The bacterial ribonuclease VapC poses a problem of mixed chemistry: at this site, helices present aromatic and aliphatic side chains next to both acidic and basic residues. A binder has to cover the nonpolar surface without leaving nearby charges cut off from water and unpaired. The structures here are models, so every effect on binding is a prediction rather than a measurement.

Target sequence: MILVDTSVWIDVFRRQHPLDLESLVPFDEIVVCLPVVQEILQGIGDESSYRVARNALLAMPTIESSMDDGVFLEAAQLFRAARRAGLTVRSSIECLIAACALRHDIPVLHSDRDFTALAKISALKAQRVRPSRSS

Starting nanobody (VHH): QVQLQESGGGLVQPGSSLRLSCAASGFTFDKYYMHWVRQAPGKGPEWVSIITRDGSTTNYATSVKGRFSISRDNPSKTLYLQMNSLRPEDSAVYYCARQGPAFDDDGTPLSFLDYRGQGTQVTVSS

Predicted starting complex, target first:
Amino acid sequence: MILVDTSVWIDVFRRQHPLDLESLVPFDEIVVCLPVVQEILQGIGDESSYRVARNALLAMPTIESSMDDGVFLEAAQLFRAARRAGLTVRSSIECLIAACALRHDIPVLHSDRDFTALAKISALKAQRVRPSRSS
Amino acid sequence: QVQLQESGGGLVQPGSSLRLSCAASGFTFDKYYMHWVRQAPGKGPEWVSIITRDGSTTNYATSVKGRFSISRDNPSKTLYLQMNSLRPEDSAVYYCARQGPAFDDDGTPLSFLDYRGQGTQVTVSS
């Protein structure tokens, strides 16, 4: 199983040269977490598209679906550990995504260097998507 | 010009089965993920199912899992929805839809499903 981050979903759904996600991960191995779902949905302005995307995303296998205080406390500690190591993490939501992955021992597929930084100060397994443009 | 035409709806009793068809034209059908979406009167659209480009993988809304089956025949450019054990809450207009880009090149949001047909009415009378 692999947690696919928002940064990869954006590349999958871009108009030109969309990332072929199935070439990287079998569709049935993909999971999401609620912070990723939130980031995707908040970017959709059209109400009809929002409702369809919401239902489709929530039908995907979801880890940490309850989002108890433990995941938020772990996210806070990731942010603090990164700061103590002199690393820049630009958003608290990436720490929350990383905490979801860590609590389930699942790798994160991403194209965002903040996950690479978080992997340096935690047990996070981060797999970076290389820009695969075969134009 | 992209065209999607749904057919096969009707008025049926609870517990019945129906098979919906969607004829596609104007694009390379086997290059696109396809979906079924339904909309009941006075409600927003509800996603029903997705199928991958080659038909190898499918997923369903929780409300229809185990009762509905999506399939495609790429040579005939046709998408299907087999609906079994129909319930009154399944009554809706059913649309097939093509998955398009969700974002422009600069990250500006676009429609997740870029084309849909006119729809076919399914009515399950209690």

Numbering runs sequentially along each chain and follows no antibody scheme. At the start, the binder's framework residues Val37, Pro45 and Trp47 lie against the target helix around Val52. CDR1 and CDR2 meet the target's Glu22, while CDR3 reaches across its Phe13 and Arg15. Every replacement is made in the working design, the best binder so far.

The first design combines Tyr33 to Asn in CDR1 with Phe112 to Val in CDR3, and predicted affinity is lower. Tyr33 hydrogen-bonds to the target's Glu22, and Phe112 rests against its Phe13, Val52 and Ala53. Without these rings the binder cannot be placed reliably. Lost packing is a plausible cause, though this design cannot divide the blame. The starting design stays.

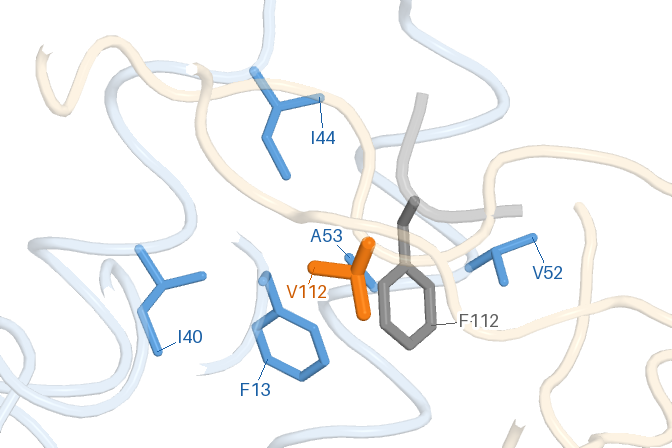
Phe112 to Val near the target's Phe13, Val52 and Ala53, with the old side chain gray, the new one orange and target residues blue. Dashes in these pictures mark polar contacts in a single prediction; the text follows the consensus of the predictions, so the two can differ.

Ser56 to Gly in CDR2, together with Ala102 to Leu in CDR3, is predicted to strengthen binding. Position 56 has no consistent contact either way. Leu102 keeps alanine's backbone hydrogen bond and packing with the target's Phe13 and also reaches its Ile44. That added nonpolar contact is the likelier explanation, even as the binder's Ser111 loses a hydrogen bond to the target's Ser49. Both replacements are carried forward.

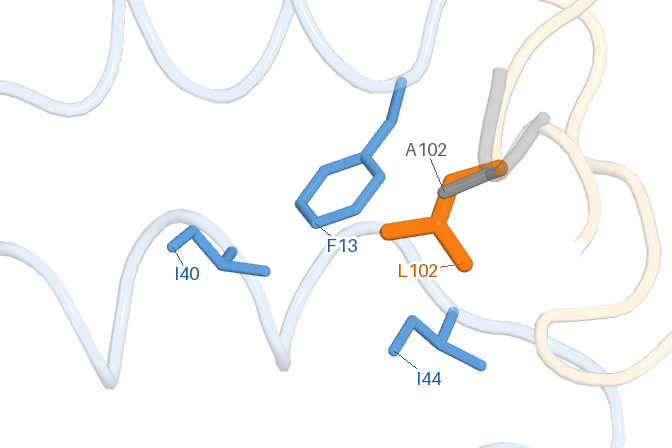
Ala102 to Leu beside the target's Phe13, Ile40 and Ile44.

With Leu102 to Phe and Asp105 to Gln, both in CDR3, computed binding goes down. The ring adds the target's Ile40 and Ala53 to leucine's contacts, while position 105 gives up a marginal approach to its Arg14 and Gln16. The binder's Phe112, however, loses contact with the target's Phe13 and a backbone hydrogen bond to its Ser49. The ring may displace its neighbors, but neither replacement is tested alone. Both are dropped.

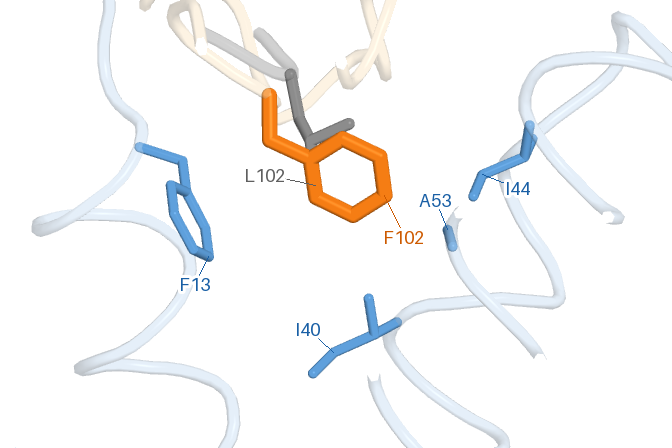
Leu102 to Phe among the target's Phe13, Ile40, Ile44 and Ala53.

The design carrying Leu110 to Trp in CDR3 is expected to be a stronger binder. Leucine lies against the target's Arg15, whereas tryptophan covers its Ile40, Gly43 and Ile44, a nonpolar patch that probably suits a broad ring. Other contacts shift too: the binder's Tyr33 settles onto the target's Val12 and Phe13, and its Arg53 trades a salt bridge with the target's Asp20 for a hydrogen bond to the Val12 backbone. Trp110 joins the working design.

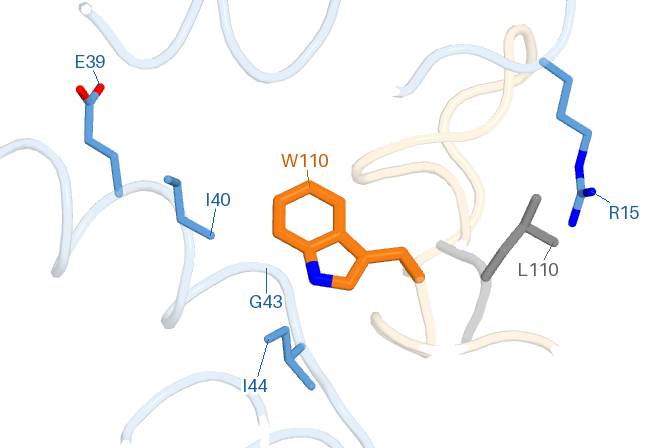
Leu110 to Trp with the target's Arg15, Ile40, Gly43 and Ile44.

Gly100 to Ser in CDR3 is predicted to weaken binding sharply. Either residue only grazes the target's Phe13, so direct contact explains little. Elsewhere, the binder's Tyr33, Leu102 and Trp110 each lose some packing. Glycine may permit a loop shape that serine disfavors, and it is retained.

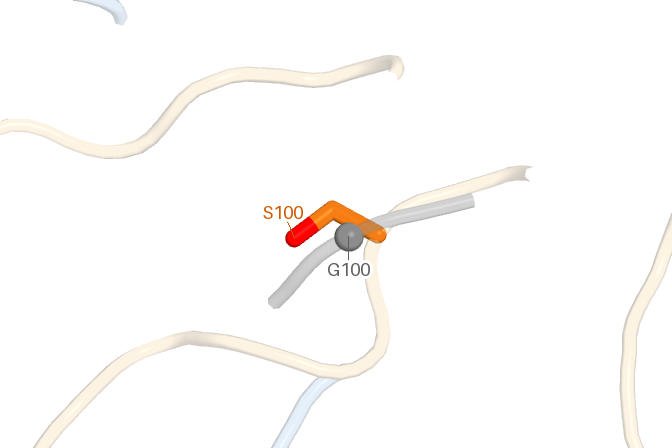
Gly100 to Ser, with no target residue near enough to be drawn.

Next door, Pro101 to Trp makes the design less likely to bind, by the model. Proline touches the target's Arg15, and tryptophan extends this to its Phe13 and Arg14, while the binder's Asp106 gains a salt bridge to that Arg15. Yet the binder's Tyr33 and Arg53 both let go of the target's Val12. Proline's restraint on the loop may be worth more than the added surface, and Pro101 stays.

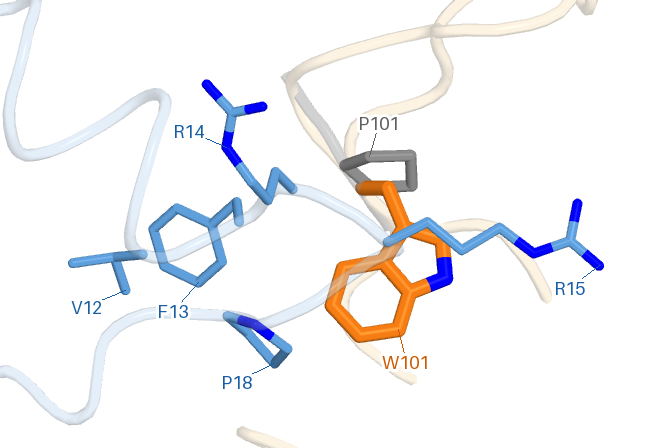
Pro101 to Trp alongside the target's Phe13, Arg14 and Arg15.

For Arg53 to Trp in CDR2, predicted affinity is far lower. Arginine forms a salt bridge with the target's Glu22 and hydrogen-bonds to the backbone of its Val12 and Leu19. The variant has no dependable modelled arrangement, presumably because a bulky, neutral ring cannot serve these polar partners. Arg53 is kept.

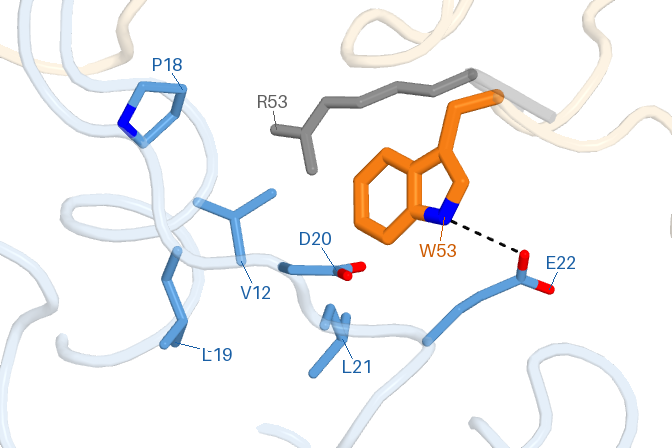
Arg53 to Trp near the target's Val12, Leu19, Asp20 and Glu22.

With Asp54 to Ser, also in CDR2, computed binding goes up. Aspartate holds a negative charge close to the target's Glu22, whereas serine hydrogen-bonds to that glutamate through both backbone and side chain. Turning repulsion into pairing appears to outweigh the lost bond between the binder's Arg53 and the target's Val12 backbone. Ser54 enters the working design.

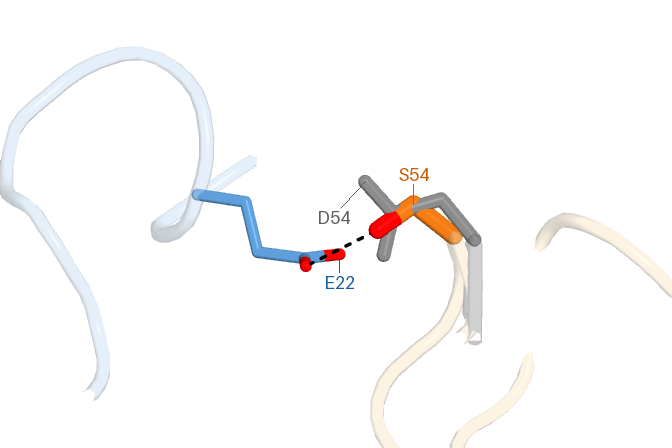
Asp54 to Ser beside the target's Glu22.

Phe112 to Asn gives a design that is expected to be a much weaker binder. In the working design, this ring lies on the target helix at Val52, Ala53 and Ala56. The variant cannot be positioned with confidence, and a small amide is probably a poor partner for these hydrocarbon side chains. The replacement is set aside.

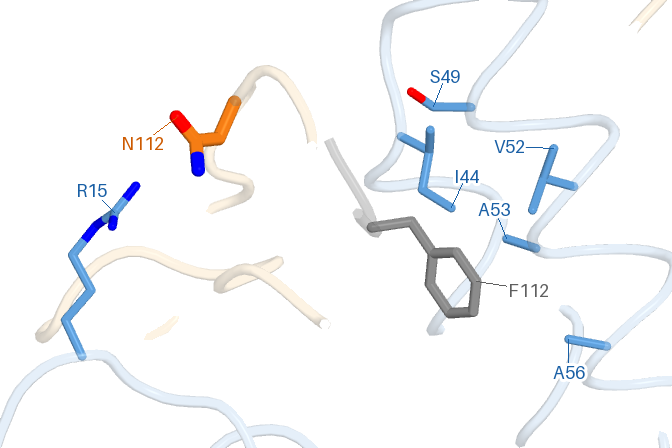
Phe112 to Asn, overlaid on the earlier design's pose, near the target's Val52, Ala53 and Ala56.

Phe112 to Asp is predicted to weaken binding greatly. Again no reliable complex emerges. Besides removing the ring from the target's Val52, Ala53 and Ala56, aspartate would bring a charge to a surface unlikely to repay its loss of water. The working design is unchanged.

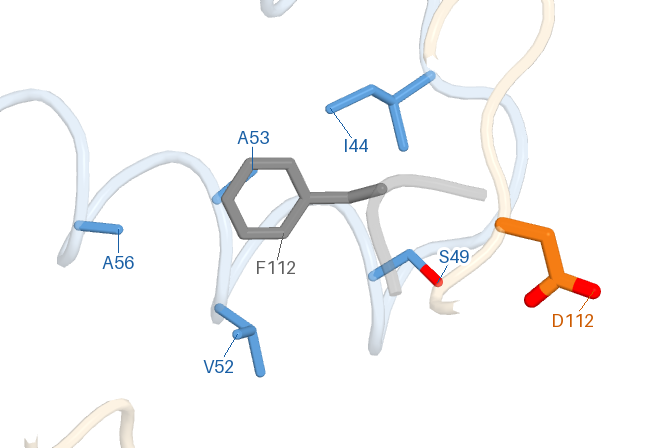
Phe112 to Asp, overlaid on the earlier design's pose, with the target's Ser49, Val52, Ala53 and Ala56.

With Phe112 to Leu, predicted affinity is much lower. Leucine still meets the target's Val52 and Ala53 but misses its Ala56. The binder's Leu102 also loses the target's Ile10, and its Ser111 loses a backbone hydrogen bond to the target's Ser49. Nonpolar character alone seems insufficient, which points to the ring's size and shape. Phe112 remains.

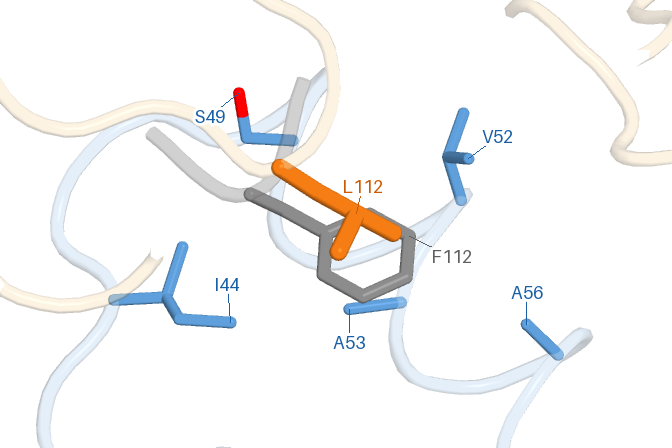
Phe112 to Leu by the target's Val52, Ala53 and Ala56.

Tyr33 to Asn, now on its own, leaves the design far less likely to bind, by the model. Tyrosine at this stage spans the target's Val12, Phe13 and Phe27. Asparagine is probably too short and polar to do so, although the variant yields no trustworthy structure to inspect. Tyr33 is kept.

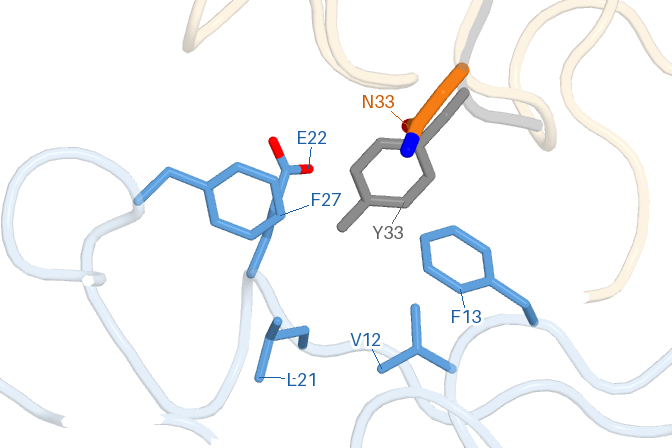
Tyr33 to Asn among the target's Val12, Phe13, Glu22 and Phe27.

After Gln99 to Tyr in CDR3, computed binding goes down steeply. Glutamine sits against the target's Phe13, and with tyrosine the binder's placement becomes uncertain. An aromatic neighbor does not guarantee room for another ring, so crowding is one possible cause. Gln99 stays.

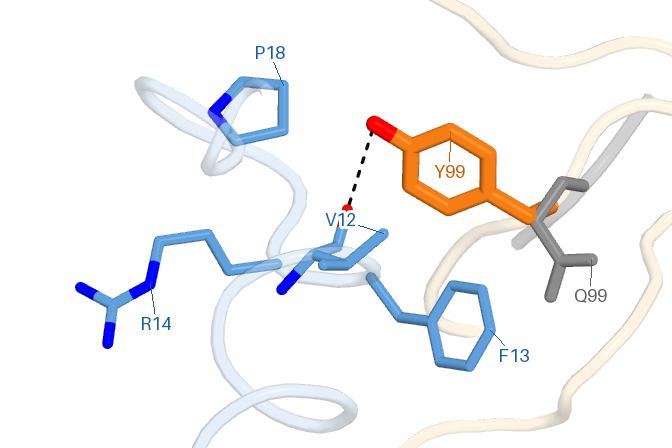
Gln99 to Tyr near the target's Val12, Phe13 and Arg14.

Pairing Gln99 to Asp with Trp110 to Leu is predicted to weaken binding severely. Gln99 contacts the target's Phe13, while Trp110 covers its Ile40, Gly43 and Ile44 and makes backbone hydrogen bonds with its Gly43 and Gly45. The variant has no well-defined binding mode. The earlier comparison at position 110 suggests that leucine contributes to the loss, but aspartate's share is unknown. Neither is adopted.

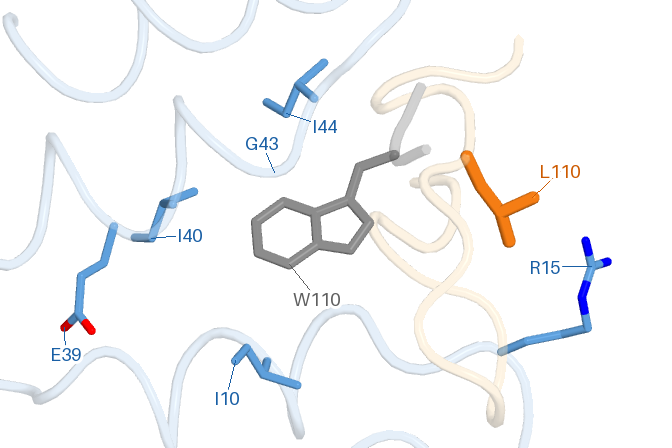
Trp110 to Leu with the target's Arg15, Ile40, Gly43 and Ile44.

Thr57 to Arg in CDR2 leaves predicted affinity about the same. Both side chains lean on the target's Phe27, and arginine gains no salt bridge with its nearby Asp28. Arginine's hydrocarbon stem may simply stand in for threonine. The working design keeps Thr57.

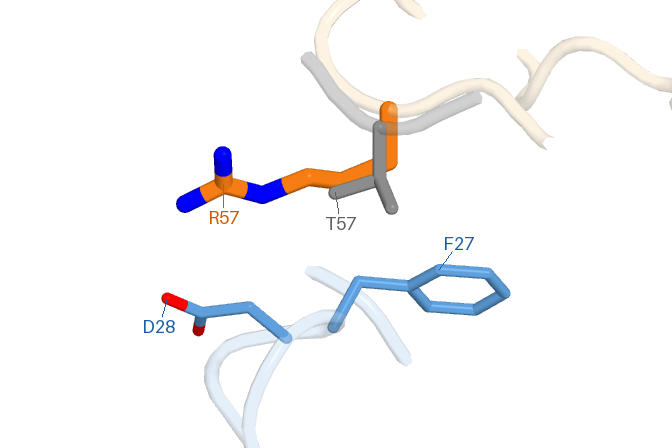
Thr57 to Arg beside the target's Phe27 and Asp28.

The design with Thr57 to Tyr is more likely to bind, by the model. The partner is still the target's Phe27, and the binder's Leu113 loses contact with the target's Val52, so the contacts alone do not explain the gain. A ring may fit against Phe27 better than threonine or arginine does. Tyr57 is carried forward.

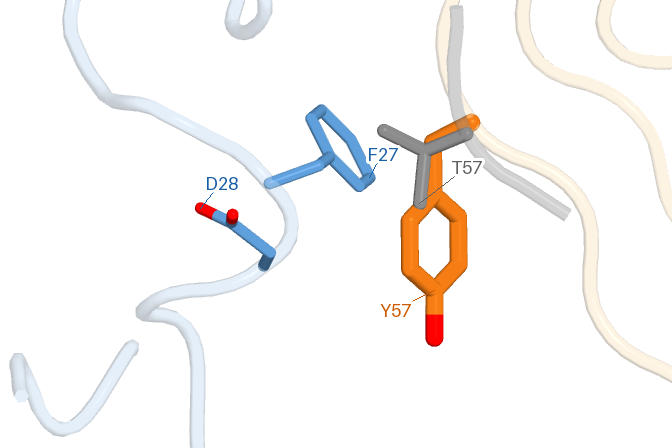
Thr57 to Tyr beside the target's Phe27 and Asp28.

With Leu102 to Ala, computed binding goes down by a wide margin. Leucine now nestles among the target's Trp9, Ile10, Phe13 and Ile40, whereas alanine reaches only Phe13, through packing and a backbone hydrogen bond. A methyl group probably leaves this hydrophobic space underfilled. This also supports leucine's part in the earlier gain alongside Gly56, and Leu102 is retained.

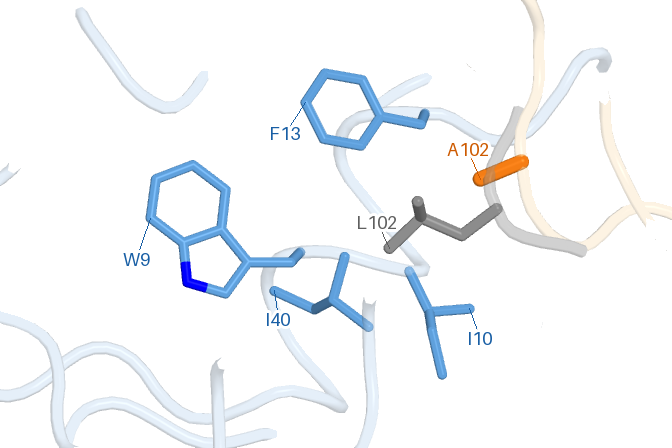
Leu102 to Ala among the target's Trp9, Ile10, Phe13 and Ile40.

The best design overall carries Asp54 to Ser, Ser56 to Gly, Thr57 to Tyr, Ala102 to Leu and Leu110 to Trp. It is expected to be a much stronger binder than the start, and its interface is modelled with confidence.

Final sequence: QVQLQESGGGLVQPGSSLRLSCAASGFTFDKYYMHWVRQAPGKGPEWVSIITRSGGYTNYATSVKGRFSISRDNPSKTLYLQMNSLRPEDSAVYYCARQGPLFDDDGTPWSFLDYRGQGTQVTVSS

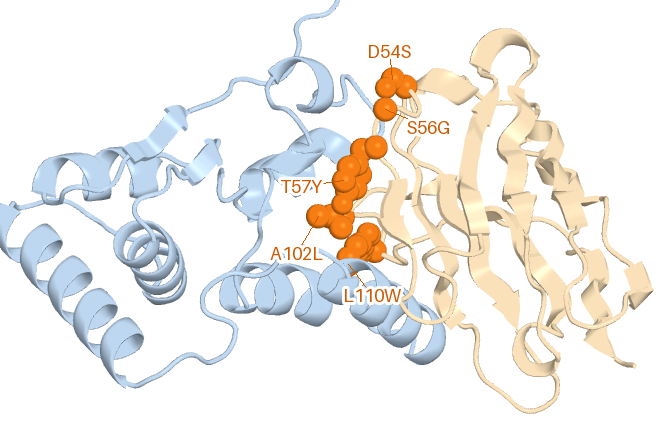
The final complex, with the target pale blue, the binder pale orange and side chains that differ from the start as orange spheres.

Against this site, the predictions favor a closely fitted hydrophobic core. The binder's Tyr33 spans the target's Val12, Phe13 and Phe27, and its Leu102 fills the space by the target's Trp9, Ile10, Phe13 and Ile40. Rings are also preferred at binder position 110, with tryptophan over the target's Ile40 and Ile44; at 112, with phenylalanine on the target's Val52, Ala53 and Ala56; and at 57, with tyrosine against the target's Phe27. The framework's Val37, Pro45 and Trp47 add further cover, though no design varies them.

Around that core, the predictions favor complementary polar groups, notably the binder's Arg53 and a small, neutral hydrogen-bond donor at 54, both facing the target's Glu22. The binder's Asp104 and Asp114 pair with the target's Arg15 in the final model, but their value is untested. The computed results argue against a negative charge at binder position 54, smaller side chains at 33, 102, 110 or 112, and bulky rings at 53, 99 or 101. They also favor keeping Gly100 and Pro101, probably because these shape the loop that delivers much of the core.